Designing a minibinder for a sigma-70 region 4 protein

The target is an RNA polymerase sigma-70 region 4 domain-containing protein from Ligilactobacillus agilis.

Target sequence: MSKFEENKRFLLGYRKIMDKIERLEEKLKVLTDRYELKAQAYSDEPKGGRPATLEDMVIQKEKLESRIAAYYSKSRAIRDKFEKAAEKMDNQTEARILDYYFFEGMTLEQIADELGYTVRHVSRLYHHGLSVIDL

Starting binder: MDFSGMSAEQLDAVERSLARLIKALSARLRSGSLSADERAAINAAHTVLIAWYFAADSELEAALASSGGAYHRRRRRRRRRRRRRRRRRRRR

A model of the two together, with the target as the first chain:
Amino acid sequence: MSKFEENKRFLLGYRKIMDKIERLEEKLKVLTDRYELKAQAYSDEPKGGRPATLEDMVIQKEKLESRIAAYYSKSRAIRDKFEKAAEKMDNQTEARILDYYFFEGMTLEQIADELGYTVRHVSRLYHHGLSVIDL
Amino acid sequence: MDFSGMSAEQLDAVERSLARLIKALSARLRSGSLSADERAAINAAHTVLIAWYFAADSELEAALASSGGAYHRRRRRRRRRRRRRRRRRRRR
């Protein structure tokens, strides 16, 4: 596999992790919403211990929060590795294009508009930058 | 409900539809305008939809693990705009 393809695969890993986080955050919203509705019903009652179903919901929620935190840590590791490699690049415009594309989620057309370049010029810099970055 | 045999694309569509319905029912349950009978019916539906949501999501994760993640390309386009906004704020 070429350096271009290897580097592209590595940086796309960031997107895959962020997509996973978004799915897990939606699950967390579902669990949190269920917990709050059930907990509200119990707050209107006289004394009694918290039911086992509410305790199980807290455990499920905490496990999910821990998974999300672990994925955020992995995403930061990829970003940190990119930032260190990008600082060493000869062409800092190429580094900025890679940052916009992989971490900001911009299309090459959007990057061209942002930087005041043609799409063709951005595409060349994208391809060259990905071929030379040392990840 | 049984989600086995569905494609990753189908499972994602189901999961998103369930999330929308769950959100709508949660909003109804938080309103003060429900009769006791209405609240019980909506609560029962809410419970079932949440169970289906997690079952569908479990099947989707299994499908993505075996297929190599072809579905992610479409979801990635929708999420680029949201992540772009967050990262720009954090970087500045």

All structures and binding effects here are computational predictions, and none should be taken as a laboratory result.

1. The first mutant changes S to M at binder position 26 and E to I at position 61, and the predicted effect is negative. These sites lie in helices 1 and 2. Neither this mutant nor the starting binder docks convincingly, so contacts cannot explain the difference. The starting sequence remains the working design.

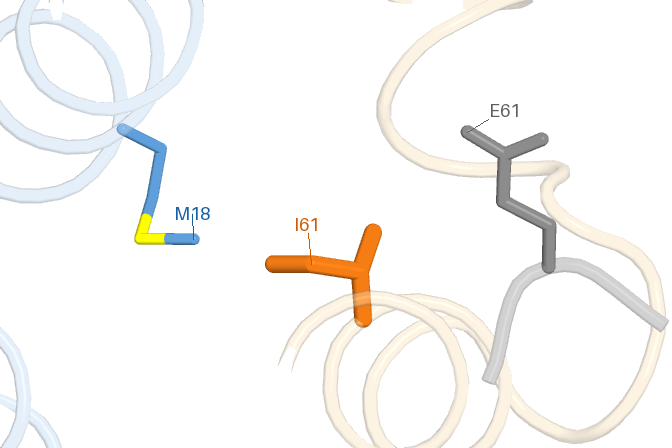
E to I at position 61 near target M18, with the old side chain gray, the new one orange and target residues blue. Each close-up shows one of several predicted models, with close polar atoms joined by dashes; the discussion ignores those that don't recur across predictions.

2. Changing D to I at position 57 (helix 2) and R to Y at position 87 (helix 3) is predicted to be harmful. Both substitutions trade a charge for a more hydrophobic group, but there is still no reliable pose to interpret. Neither is kept.

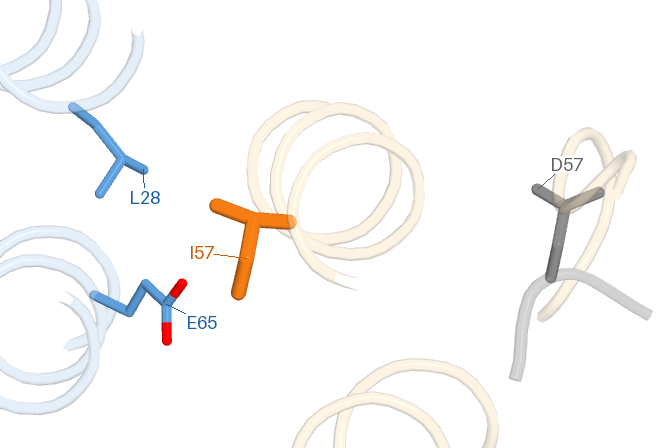
D to I at position 57, with target L28 and E65.

3. L to F at position 60, together with R to S at position 73, is predicted to strengthen binding. A credible pose emerges, with F60 in helix 2 lying against target R23, while S73 in the loop makes no lasting contact. An aromatic face suits the long chain and flat charged end of arginine, although removing a positive charge from the binder may also matter. This becomes the working design.

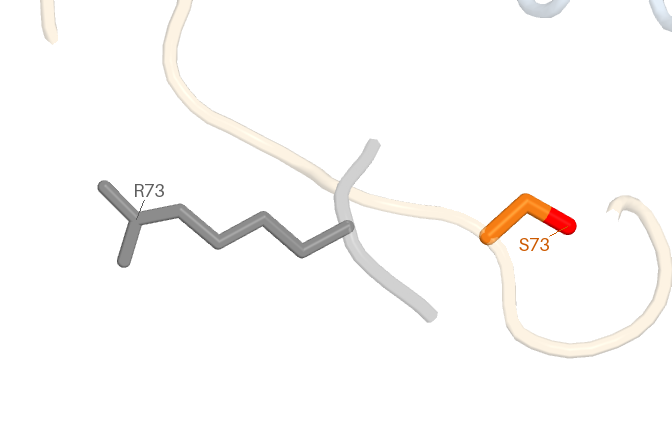
R to S at position 73, with no target residue close enough to draw.

4. With R to Y at position 75 and R to K at position 76, both in helix 3, the mutant scores about level with the working design. The pose shifts, and position 75 exchanges a salt bridge to target E22 for packing on target M18 and D19. Binder R76 sat against target D19 and near the like charge of target R15, whereas K76 has no stable contact. Gains and losses may cancel, and the pair is dropped.

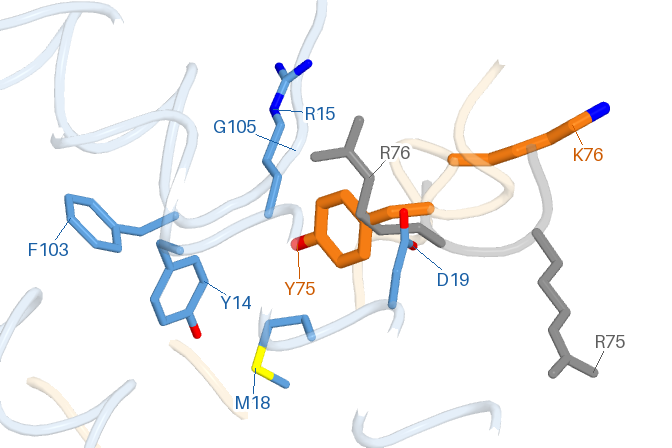
R to Y at position 75 and R to K at position 76, with target Y14, R15, M18, D19, F103 and G105.

5. F to W at position 54 plus R to K at position 87 is expected to reduce affinity sharply. Binder F54, in helix 2, rests on target K27, V30 and L31, while binder R87 forms a salt bridge with target E104 near the like-charged target R79. The mutant has no dependable pose. Tryptophan may be too bulky here, or lysine a poor stand-in, so both original residues stay.

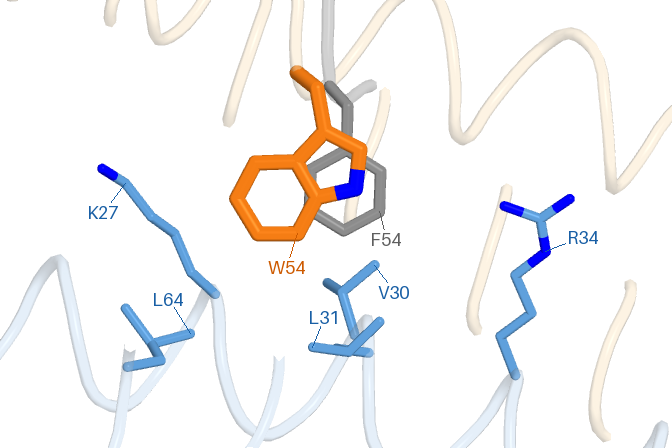
F to W at position 54, with target K27, V30, L31, R34 and L64.

6. Substituting E to A at position 15 and F to Y at position 60 is predicted to be harmless, with no clear gain. Position 15, in helix 1, loses its salt bridge to target R23, but Y60 still covers that arginine, suggesting that either ring serves. As the pose moves, binder I22 reaches target V30, binder R30 leaves target L37, and binder R87 loses its bridge to target E104. The working design is unchanged.

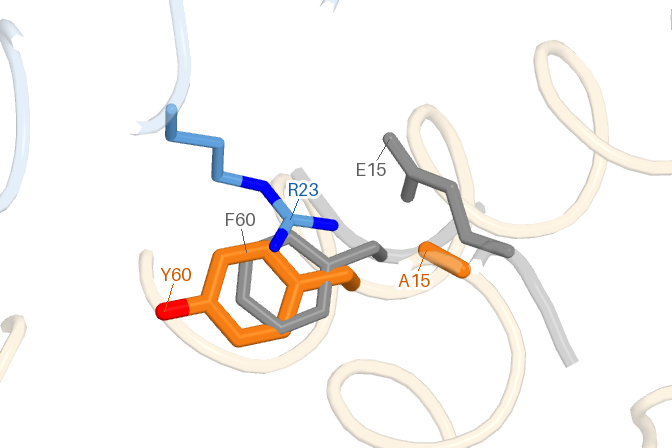
F to Y at position 60 and E to A at position 15, with target R23.

7. For R to F at position 76 and R to Q at position 81, both in helix 3, the predicted effect is positive. Where binder R76 faced the like charge of target R15, F76 nestles against target Y14, R15, M18, F103 and G105, and its backbone hydrogen bonds to target D19 and E22. Binder Q81 turns a glancing contact with target Q110 into a hydrogen bond. The pose adjusts, adding a hydrogen bond from binder Y53 to target E26 but bringing binder E15 near that same acid. Replacing repulsion with nonpolar packing plausibly helps, though the credit cannot be divided. Both substitutions are kept.

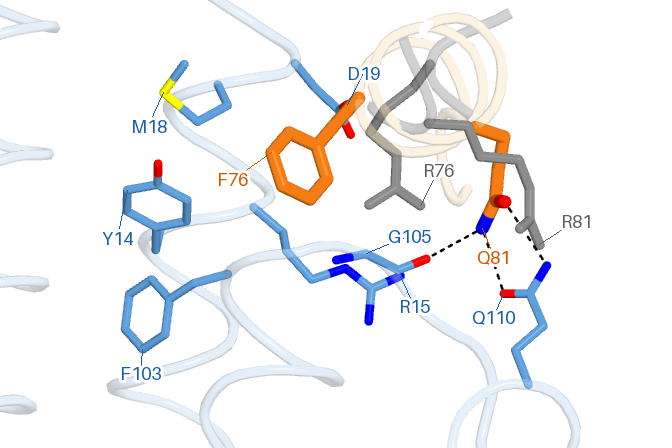
R to F at position 76 and R to Q at position 81, with target Y14, R15, M18, D19, F103, G105 and Q110.

8. The mutant with E to F at position 61 and R to F at position 88 scores far below the working design. Binder E61 forms a salt bridge with target K20, whereas binder R88, in helix 3, only grazes target E114. No trustworthy pose remains. Losing the bridge is a likely contributor, but the two substitutions are not separated, and both are discarded.

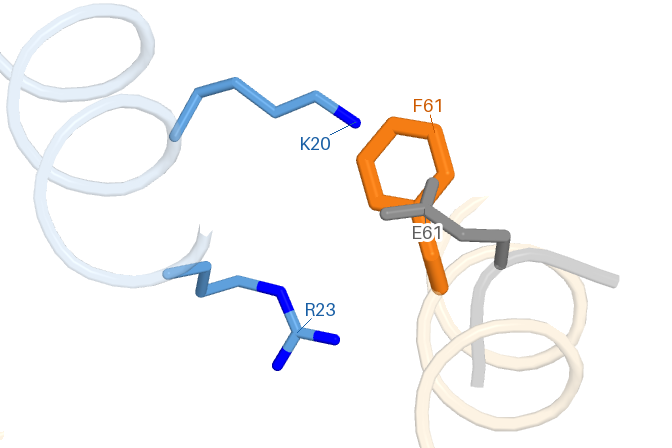
E to F at position 61, with target K20 and R23.

9. F to K at position 76 with R to F at position 89 is predicted to weaken binding. Binder K76 holds none of the ring's contacts around target Y14 and M18, and the shifted pose loses the hydrogen bond between binder Y53 and target E26. Position 89, in helix 3, has no steady partner before or after, which points to the loss of F76 as the probable cause. The working design stands.

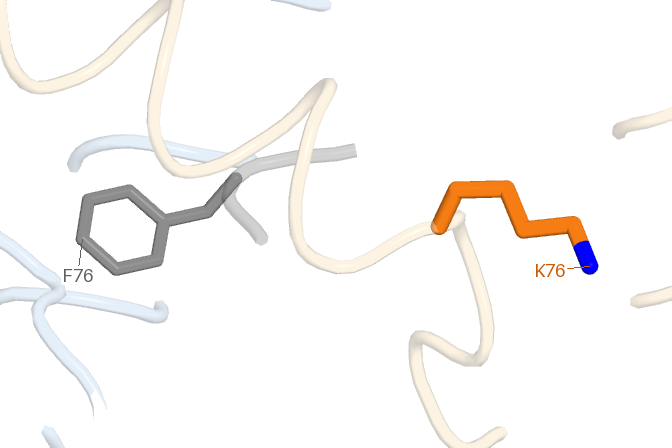
F to K at position 76, with no target residue within drawing range.

10. A to M at position 19 and F to E at position 60 together have a strongly negative predicted effect. Binder A19, in helix 1, sits against target E26, and binder F60 against target R23, but the mutant no longer docks reliably. Glutamate could in principle pair with arginine, yet it lacks the broad face of F or Y. Methionine may also crowd the space that alanine fits. Neither is carried forward.

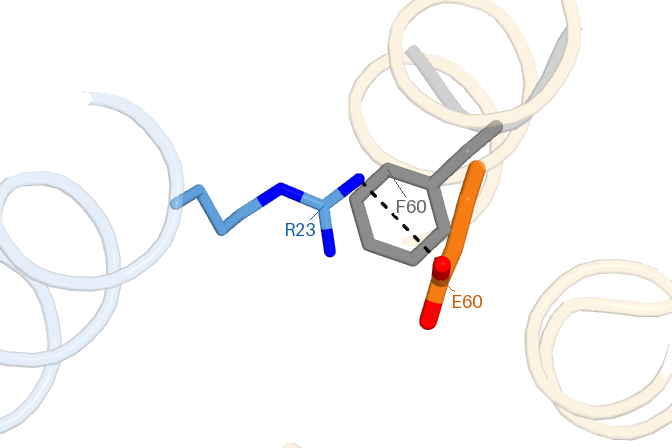
F to E at position 60, with target R23.

11. Y to F at position 53 alongside F to Y at position 54 is predicted to be very harmful. Binder Y53 lies across target E26, K27 and V30, hydrogen bonding to E26 and the backbone of K27. The swap removes its hydroxyl and adds one to the neighboring ring, which faces target V30 and L31. The pose becomes uncertain, perhaps because hydroxyl placement matters as well as ring shape. The swap is dropped.

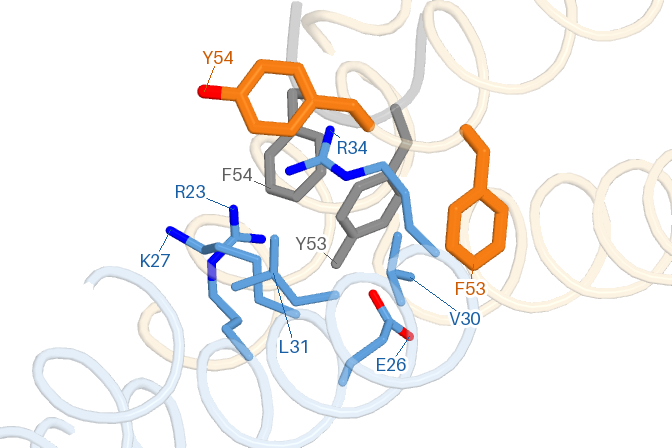
Y to F at position 53 and F to Y at position 54, with target R23, E26, K27, V30, L31 and R34.

12. N to T at position 43 with R to Q at position 77 is expected to enhance affinity. Position 43, in helix 2, makes no persistent contact either way. In helix 3, binder R77 hydrogen bonded to the backbone of target G105 but lay near target R15, and neutral Q77 hydrogen bonds to R15 instead, probably relieving repulsion. The backbones of binder R74 and R75 gain hydrogen bonds to target D19, and binder R80 bridges to target E104, although binder F76 leaves target F103 and G105. This is the new working design.

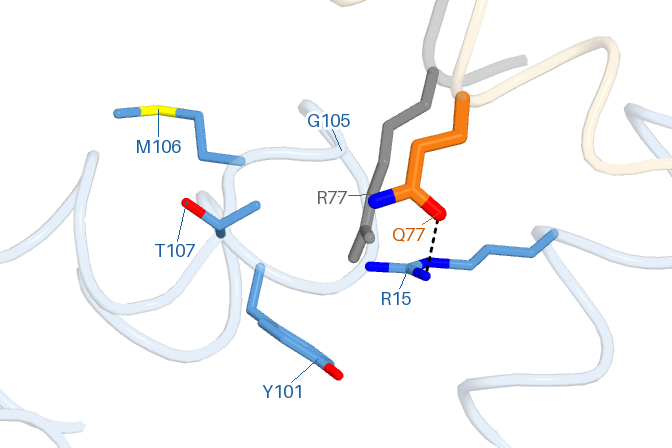
R to Q at position 77, with target R15, Y101, G105, M106 and T107.

13. Changing K to S at position 23 and R to M at position 80 is predicted to be helpful. Binder S23, in helix 1, only brushes target K29 and D33, much as the lysine brushed D33. In helix 3, M80 keeps the packing on target E104, giving up both the salt bridge and the clash of charge with target R79. Binder R84 moves from target M106 to Q110. Shedding repulsion may outweigh the lost bridge, and the working design takes both substitutions.

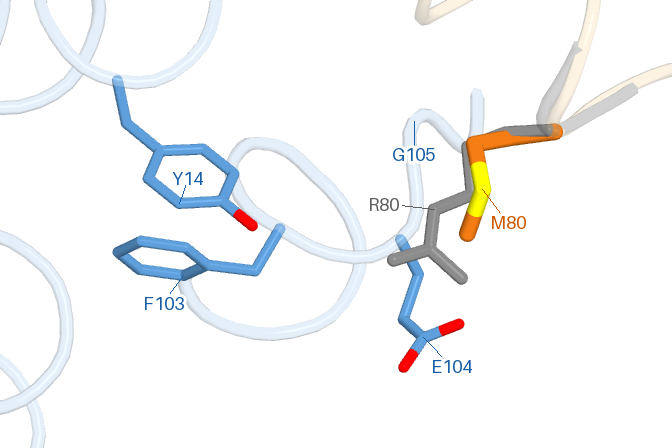
R to M at position 80, with target Y14, F103, E104 and G105.

14. A mutant carrying R to M at position 16 and H to R at position 72 scores below the working design. Position 16, in helix 1, loses a faint contact with target E26. In the loop, H72 leaned on target K16, while R72 also reaches target K20 and forms a salt bridge with target D19, but approaches the positive target R23. Elsewhere, binder I22 loses target V30 and binder Y53 loses its hydrogen bond to target E26. These costs may exceed the gains, and the pair is set aside.

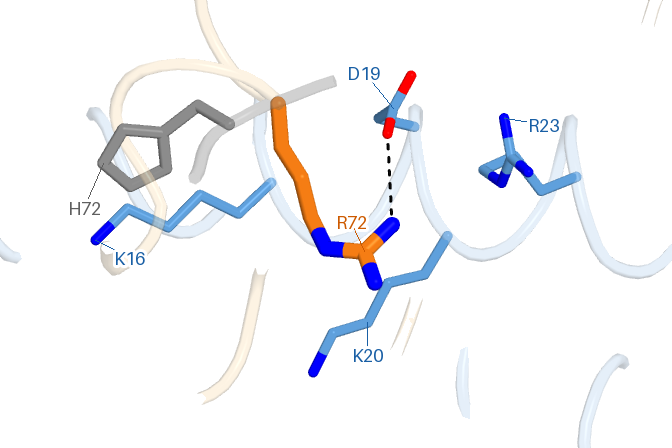
H to R at position 72, with target K16, D19, K20 and R23.

15. R to G at both positions 74 and 90 leaves predicted binding essentially unchanged. Loop position 74 hydrogen bonds to target D19 through its backbone, which glycine does too, and position 90 in helix 3 has no regular partner. Both side chains appear dispensable, but the working design stays as it is.

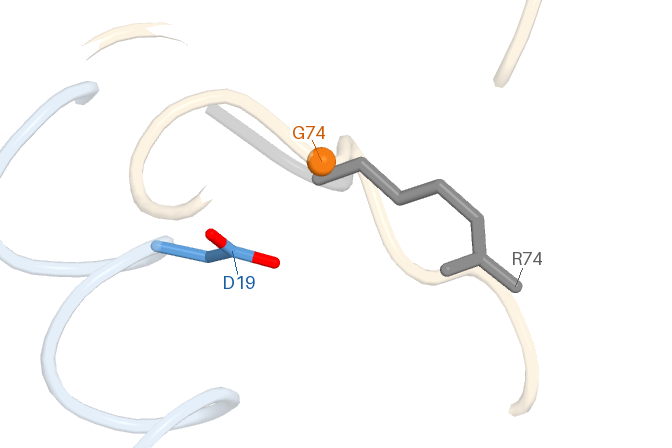
R to G at position 74, with target D19.

16. Y to D at position 53 combined with R to N at position 75 is predicted to weaken binding greatly, and no convincing pose survives. Aspartate removes the ring covering target K27 and V30 and puts negative charge near target E26. Asparagine cannot reproduce the salt bridge from binder R75 to E26, and is short for its packing on target E22 and R23. Either could be responsible, and neither is kept.

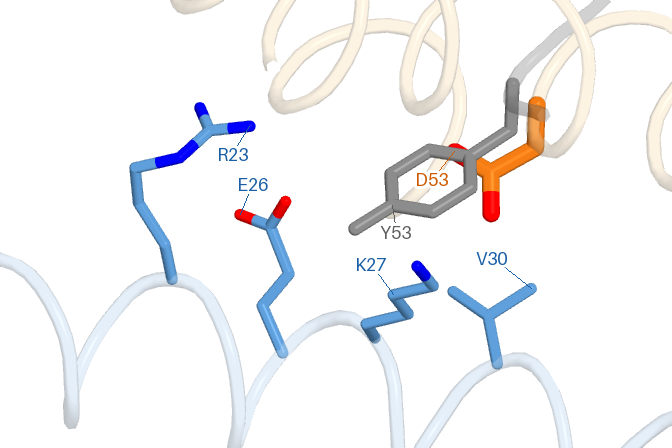
Y to D at position 53, with target R23, E26, K27 and V30.

The best design overall is mutant 13, which carries the substitutions from mutants 3, 7, 12 and 13. It scores far above the starting binder and has a confidently predicted interface.

Final binder: MDFSGMSAEQLDAVERSLARLISALSARLRSGSLSADERAAITAAHTVLIAWYFAADSEFEAALASSGGAYHSRRFQRRMQRRRRRRRRRRR

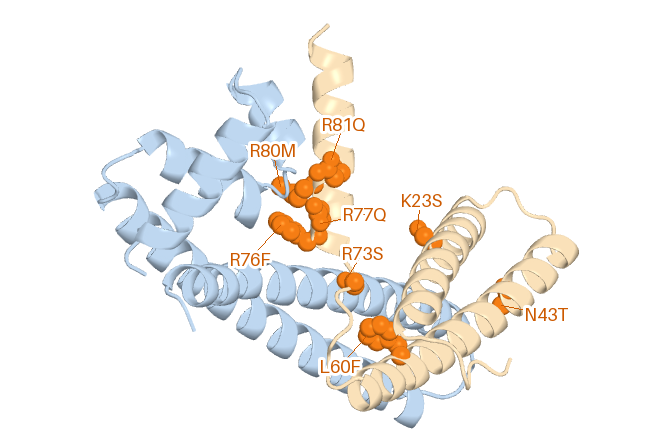
The final complex, with the target pale blue, the binder pale orange and side chains that differ from the start as orange spheres.

The predictions favor a binder that covers the target's helical stretch from Y14 to L37 and reaches its E104 to E114 region. Aromatic binder residues appear central: F76 against target Y14 and M18, F or Y at position 60 against target R23, Y53 hydrogen bonding to target E26, and F54 on target V30 and L31. Around them, the final model pairs binder D12, E15 and D57 with target R23, and binder E61 with target K20. Binder R30, R75, R79 and R84 bridge to target D33 and E36, E26, E22 and E114, respectively.

Elsewhere in helix 3, the predictions favor neutral side chains over arginine: glutamine at 77 and 81 to hydrogen bond with target R15 and Q110, and methionine at 80 against target E104. They argue against crowding positive charge near target R15 and R79, replacing the aromatics with charged residues, or disturbing Y53, F54 and E61. Because every mutant combines two substitutions, these preferences for individual positions remain inferences.